Fitting a nanobody to the strands of a DUF6504 protein

A protein surface that mixes charged and oily side chains poses a double problem: a binder must cover the nonpolar patches while giving nearby polar groups partners to replace the water they lose. The site on this target, a DUF6504 domain-containing protein from Arsenicicoccus, was of that kind, with arginines and acids set among hydrophobic residues on strands and adjoining loops.

Target sequence: MRRCEDTIEVRYELRQEGRPVQFIWRGRLYDVRSVVDHWRERRPWWREVPDTRSITPADLEEEVWRVEAAPGRSGSLGVYDLAVRGSRWQLVRLSD

Starting nanobody (VHH) sequence: EVQLQASGGGLVQPGGSLRLSCAASGITLSLYSVSWYRQAPGKQREVVATIDSEGNIFYQDSVEGRFTISRDMAKNTVYLQMNSLKPEDTAVYFCNAFSWDNPEADYWGQGTQVTVSS

Backbone model:
Amino acid sequence: MRRCEDTIEVRYELRQEGRPVQFIWRGRLYDVRSVVDHWRERRPWWREVPDTRSITPADLEEEVWRVEAAPGRSGSLGVYDLAVRGSRWQLVRLSD
Amino acid sequence: EVQLQASGGGLVQPGGSLRLSCAASGITLSLYSVSWYRQAPGKQREVVATIDSEGNIFYQDSVEGRFTISRDMAKNTVYLQMNSLKPEDTAVYFCNAFSWDNPEADYWGQGTQVTVSS
Repeated sequence: MRRCEDTIEVRYELRQEGRPVQFIWRGRLYDVRSVVDHWRERRPWWREVPDTRSITPADLEEEVWRVEAAPGRSGSLGVYDLAVRGSRWQLVRLSD
Repeated sequence: EVQLQASGGGLVQPGGSLRLSCAASGITLSLYSVSWYRQAPGKQREVVATIDSEGNIFYQDSVEGRFTISRDMAKNTVYLQMNSLKPEDTAVYFCNAFSWDNPEADYWGQGTQVTVSS
């Protein structure tokens, strides 16, 4: 899978533990077709943000959702890793 | 009580046009994102178009250039203008008001049937 660090907007469902259902990436609307996997990852903080005064163990971890999604019915189905920390989502890896 | 009502569906020939309306009461739609979804029989519901609270507009690939989402803040209504309709656009269309920041704000209306057939 290719690496990416794009901030995205993700619609998710509370009733299903925050499962993503839809996202906006590079101005395109993506429909989540399935969730492949869901796990936690440690983020390499030293590459992202120089401000270390507020870092806790929770600040170094984020939830990752691996999803199959497409920008339309006839669009290519791809695999996307959507990472979330707090209310902030990023697309971190993809295979389209 | 929050209510969304989708209307404007019907039977139309391929190449025809329809305009769907989603009227809301109990919320101010301009404070939310609004999506149009569609669901054909036996298929998973899919998102078609979204307009966010800032007025940014996004379409799924299969409808871009044919469908136009818009809103009228005075009438608390969101529209979907559907041009160049194809048989594959046949579905029940639903409107949904939601917030990216507050997933508890998630309101669905009853659907309106769109049928594209010769």

All structures and outcomes here were computed, and experiments might show different effects on binding. Residues are numbered sequentially along each chain, without an antibody numbering scheme.

The starting nanobody met the target through its framework and two of its variable loops, CDR2 and CDR3. Each mutant was made from, and compared with, the best design so far, called the reference. All swaps were in the binder.

1. The first mutant had leucine in place of Phe58, a CDR2 residue whose ring rested against the target's Ile24 and Gly27. Predicted binding was greatly reduced, and the starting design remained the reference. The mutant could not be placed reliably on the target. Leucine is also hydrophobic, so shape probably mattered: a flat ring can lie against the exposed backbone of a glycine more closely than a branched chain can.

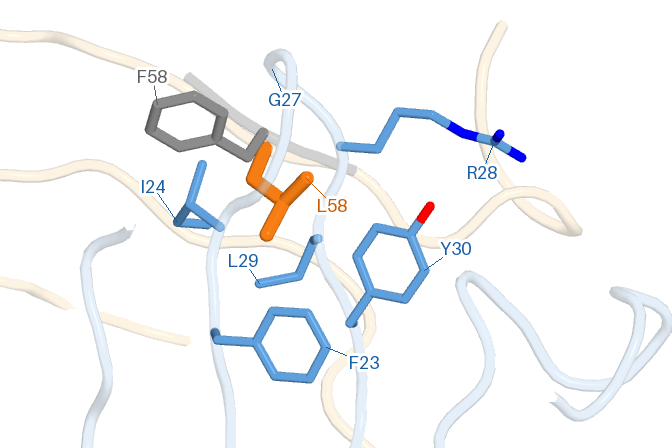
Leucine in place of Phe58, overlaid on the reference pose near target Ile24, Gly27 and Leu29, with the old side chain gray, the new one orange and target residues blue. These views use one predicted model apiece and draw its polar contacts as dashes; the text goes by what most predictions agree on, which may be fewer bonds.

2. Asparagine in place of Phe58 was combined with glutamate in place of Tyr59, a neighbor that only grazed the target's Leu29. Predicted binding was sharply reduced, and no dependable bound arrangement emerged. Losing the ring over Ile24 and Gly27 was a likely cause, although the added negative charge could have contributed.

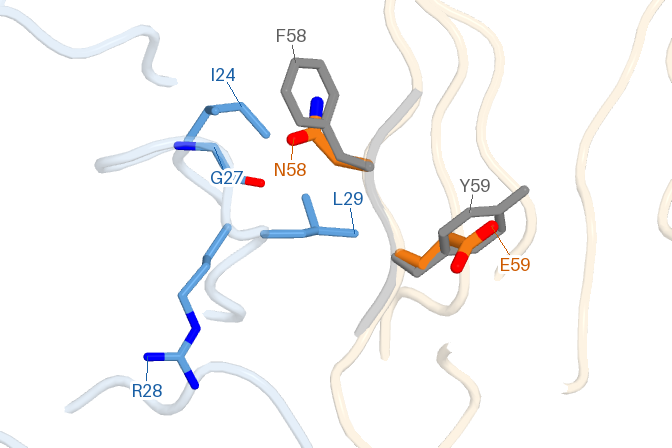
Asparagine in place of Phe58 and glutamate in place of Tyr59, overlaid on the reference pose near target Ile24, Gly27, Arg28 and Leu29.

3. Aspartate was put in place of Glu54, a CDR2 residue with no lasting target contact. This left predicted binding essentially unchanged, and the swap was not kept. The shorter acid found no steady partner either, which probably explained the indifference.

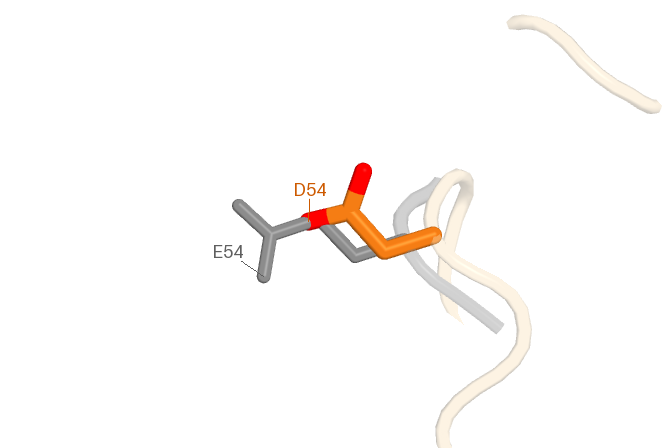
Aspartate in place of Glu54, with no target residue near enough to be drawn.

4. Two CDR3 swaps came together, leucine in place of Trp100 and arginine in place of Glu104. The tryptophan had spread across the target's Glu9, Val10, Arg11, Gln22 and Ile24, while the glutamate lay against Leu14. The pair greatly reduced predicted binding and left the binder's position uncertain. Leucine may have covered the broad patch poorly, or arginine may have been unwelcome on an arginine-rich surface.

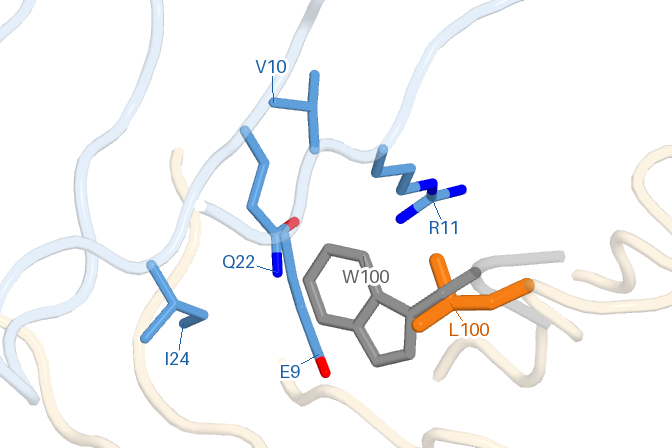
Leucine in place of Trp100, overlaid on the reference pose near target Glu9, Val10, Arg11, Gln22 and Ile24.

5. This mutant carried methionine in place of Phe58 and isoleucine in place of Pro103. The phenylalanine had covered target Ile24 and Gly27, and the CDR3 proline had nestled against Tyr12 and Leu14. Predicted binding was reduced, with no trustworthy picture of the new contacts. Both swaps exchanged a rigid ring for a more flexible nonpolar group, and either could have loosened the fit.

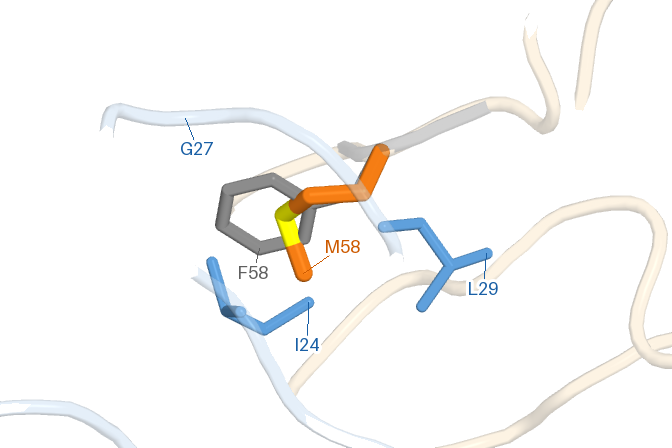
Methionine in place of Phe58, overlaid on the reference pose near target Ile24, Gly27 and Leu29.

6. Tryptophan was introduced in place of Asp106, the CDR3 residue that formed a salt bridge with the target's Arg11. Predicted binding was greatly reduced, and the modelled complex was unreliable. The swap removed the arginine's charge partner and added a bulky ring, so lost attraction, crowding or both could have been responsible.

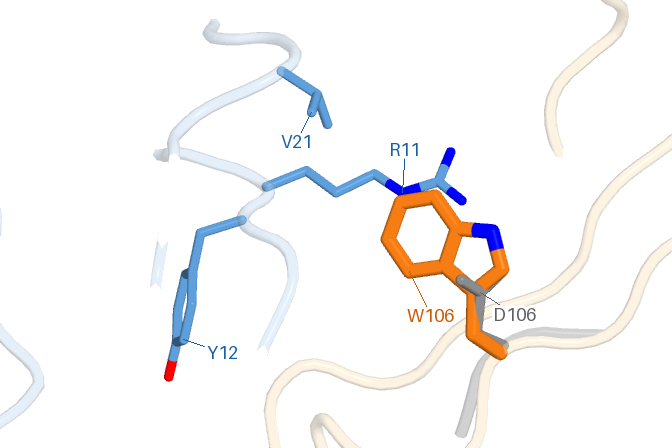
Tryptophan in place of Asp106, overlaid on the reference pose near target Arg11, Tyr12 and Val21.

7. Isoleucine in place of Thr28 accompanied tyrosine in place of Phe58. The threonine, in CDR1, had no steady target contact, whereas the phenylalanine lay on Ile24 and Gly27. Predicted binding improved, and this mutant became the reference. Tyr58 kept the same partners, consistent with a preference for an aromatic ring, and Ile28 gained none. The contacts therefore did not explain the gain, and neither swap could be credited alone.

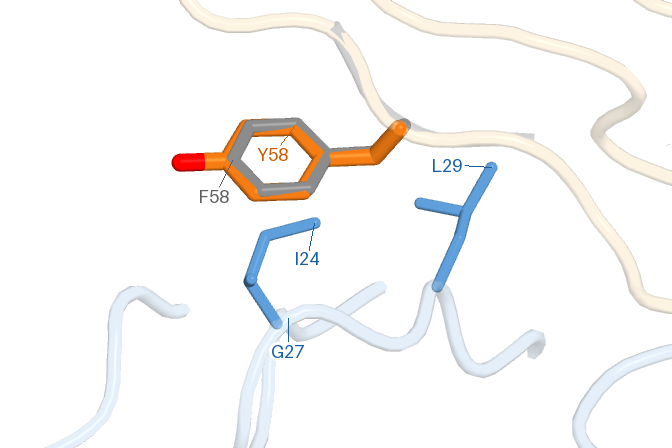
Tyrosine in place of Phe58, beside target Ile24, Gly27 and Leu29.

8. The next mutant had glutamate in place of Ile57, a CDR2 residue that made no consistent contact with the target. Predicted binding stayed about the same, and the reference was retained. Glu57 did not engage the target either, which was presumably why such a large change in chemistry was tolerated.

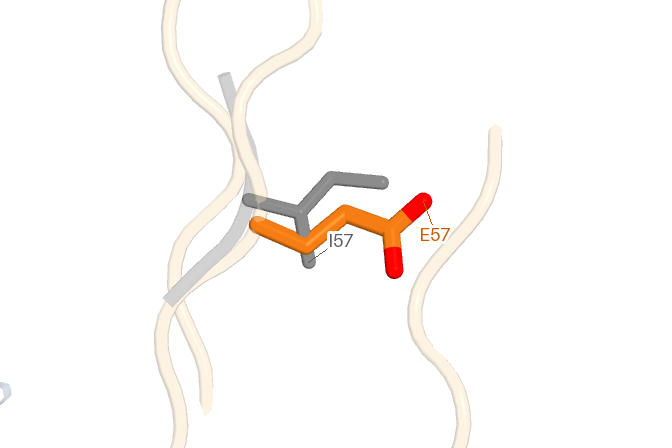
Glutamate in place of Ile57, with no target residue close enough to show.

9. Tyrosine in place of Ser35 was paired with glycine in place of Asp106. The CDR1 serine had hydrogen-bonded to the target's Gln22, and the aspartate had paired with Arg11. Predicted binding was severely reduced, and no convincing complex was obtained. Glycine could not supply the salt bridge, a loss shared with the earlier tryptophan swap, but crowding by Tyr35 was also a plausible cause.

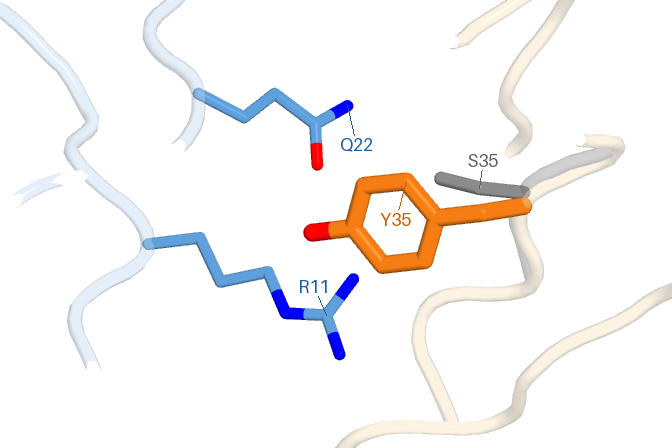
Tyrosine in place of Ser35, overlaid on the reference pose near target Arg11 and Gln22.

10. Here the swaps were phenylalanine in place of Tyr59, which brushed target Leu29, and glutamate in place of Pro103, which sat against target Tyr12 and Leu14. Together they reduced predicted binding. Phe59 kept its faint contact, but Glu103 lost Tyr12 and scarcely reached Leu14. A charged group probably suited this nonpolar patch poorly, although an effect of the missing tyrosine hydroxyl was not excluded.

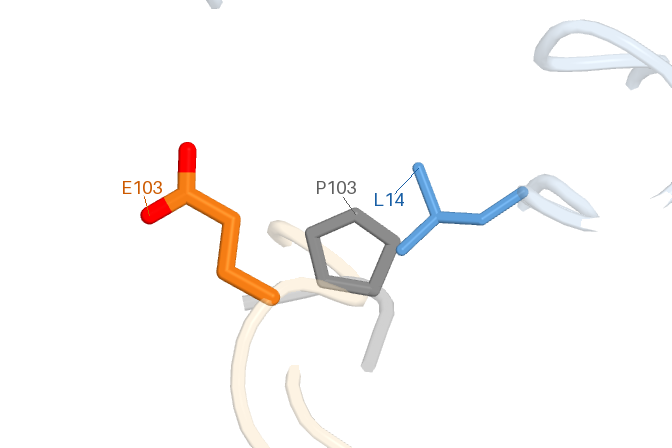
Glutamate in place of Pro103 near target Leu14, with the reference binder overlaid on the mutant's pose.

11. Alanine in place of Tyr58 came with phenylalanine in place of Tyr59. The first tyrosine had covered target Ile24 and Gly27, and the second had skimmed Leu29. Predicted binding was reduced, and the new contacts could not be assigned with confidence. Every mutant lacking an aromatic ring at position 58 had lost ground, which made the missing ring the likelier cause, though Phe59 had also appeared in the preceding setback.

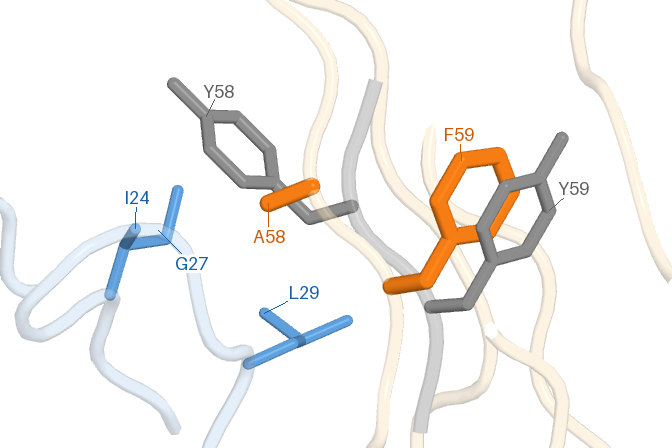
Alanine in place of Tyr58 and phenylalanine in place of Tyr59, near target Ile24, Gly27 and Leu29.

12. This mutant had glutamine in place of Ile57, which lacked a steady partner, and phenylalanine in place of Trp100, which spanned target Glu9, Val10, Arg11, Gln22 and Ile24. Predicted binding improved, and both swaps passed into the new reference. Phe100 kept those contacts except Gln22, Gln57 stayed unengaged, and the binder's Thr50 now touched target Leu29. The smaller ring may have let the surfaces settle together better, but its effect was not isolated.

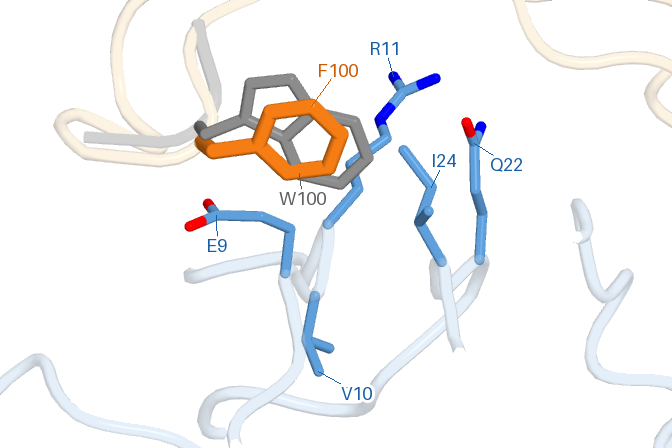
Phenylalanine in place of Trp100, among target Glu9, Val10, Arg11, Gln22 and Ile24.

13. Leucine in place of Phe98 was combined with isoleucine in place of Phe100. Both CDR3 rings had touched target Arg11, and Phe100 had also met Glu9, Val10 and Ile24. Predicted binding was greatly reduced. The nanobody adopted a different pose, with only glancing contacts from Leu98 to target Arg42 and from Ile100 to Arg3 and Pro44. Aromatic faces pack well against arginine, and one or both rings probably helped hold the loop at its original site.

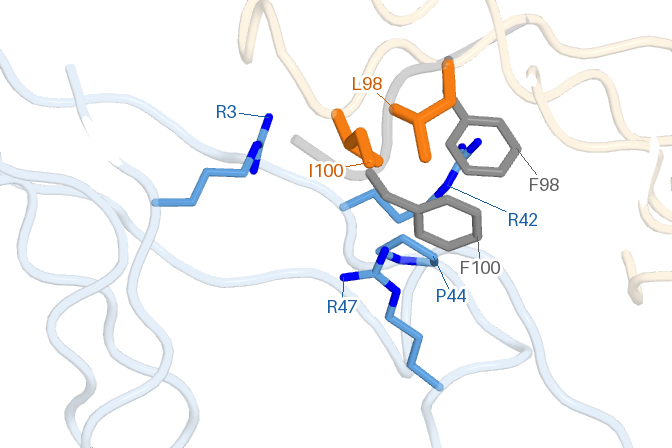
Isoleucine in place of Phe100 and leucine in place of Phe98 near target Arg3, Arg42, Pro44 and Arg47, with the reference binder overlaid on the mutant's pose.

14. Asparagine was put in place of Asp101, a CDR3 residue whose negative charge lay close to that of the target's Glu9. Predicted binding improved, making this mutant the reference. Asn101 hydrogen-bonded to Glu9 and to the backbone of Val10, made a backbone-to-backbone bond with Val10, and leaned against Trp89. Elsewhere, the binder's Tyr37 and Asn96 gained packing against target Arg11, while Phe100 lost it and Thr50 left Leu29. An amide of nearly the same size had apparently turned repulsion into hydrogen bonding.

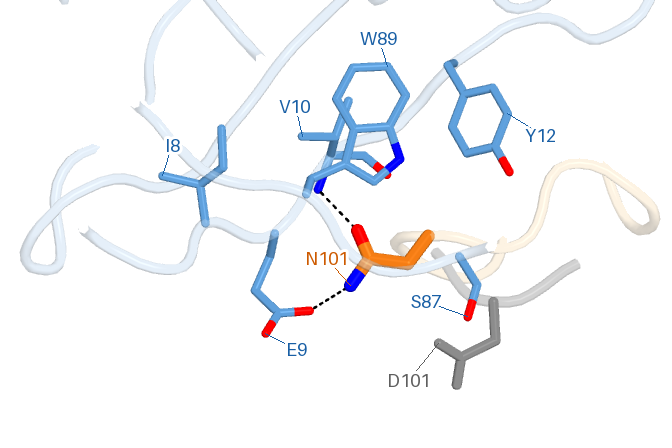
Asparagine in place of Asp101, near target Glu9, Val10 and Trp89.

15. The next mutant had tryptophan in place of Phe100, which touched target Glu9, Val10 and Ile24, and aspartate in place of Asn101, which bonded to Glu9 and Val10 and touched Trp89. Predicted binding was greatly reduced. Trp100 regained Arg11 and Gln22, but Asp101 held no steady contact, and the binder's Tyr37 and Asn96 no longer packed against Arg11. The wider ring did not appear to compensate for the lost hydrogen bonds, and may have carried a cost of its own.

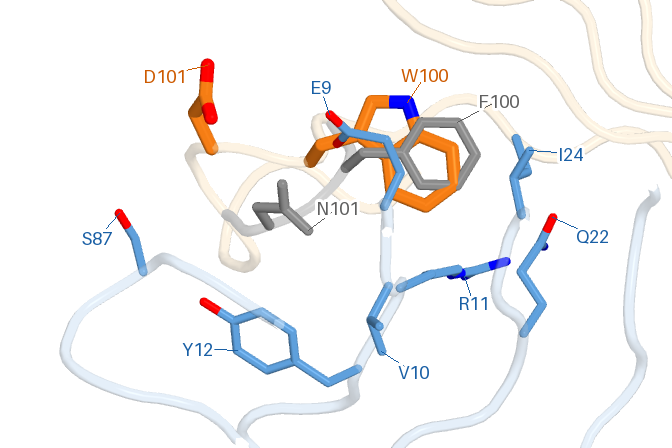
Tryptophan in place of Phe100 and aspartate in place of Asn101, near target Glu9, Val10, Arg11, Gln22 and Ile24.

16. Histidine in place of Tyr59, at the fringe of target Leu29, was joined by valine in place of Pro103, which rested on target Tyr12 and Leu14. Predicted binding was practically unchanged, so the reference stood. Both new residues kept their predecessors' contacts. The binder's Phe100 gained contact with Arg11 and Gln22, while Tyr37 and Asn96 lost their packing against Arg11. Valine, being compact and nonpolar, seemed an adequate substitute for proline.

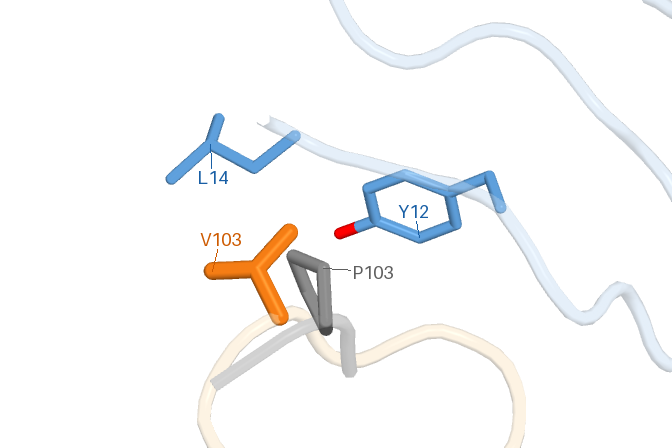
Valine in place of Pro103, beside target Tyr12 and Leu14.

The best design overall was mutant 14, whose predicted binding was greatly improved over the start and whose interface was modelled with confidence. It carried forward Ile28, Gln57, Tyr58, Phe100 and Asn101.

Final sequence: EVQLQASGGGLVQPGGSLRLSCAASGIILSLYSVSWYRQAPGKQREVVATIDSEGNQYYQDSVEGRFTISRDMAKNTVYLQMNSLKPEDTAVYFCNAFSFNNPEADYWGQGTQVTVSS

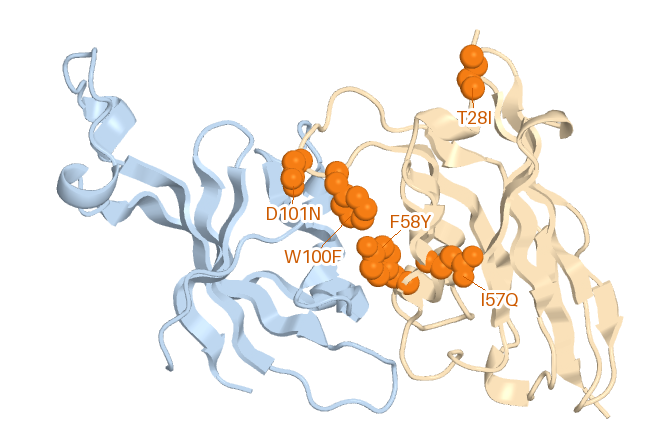
The whole final complex, with the target pale blue, the binder pale orange and the side chains that differ from the start as orange spheres.

Against this target, the predictions favored aromatic rings flanked by matched polar groups. Binder position 58 suited tyrosine or phenylalanine over target Ile24 and Gly27. In CDR3, the favored arrangement had Phe98 against Arg11, a ring at position 100 over Glu9, Val10 and Ile24, neutral Asn101 bonding to Glu9 and the Val10 backbone, proline or valine at position 103 against Tyr12 and Leu14, and Asp106 paired with Arg11.

Around this core, the binder's Ser35, Tyr37 and Thr50 hydrogen-bonded to target Gln22. Framework Val47 covered Leu29, Glu46 paired with Arg33 and Arg73, and Asp61 paired with Arg28, although no mutant tested the framework. Binder positions 28, 54 and 57 made no steady contact. The predictions argued against aliphatic replacements for the interface's aromatic rings, an acid at position 101 and loss of the acid at 106. With less certainty, because those swaps came in pairs, they also disfavored an acid at 103 and bulk at 35.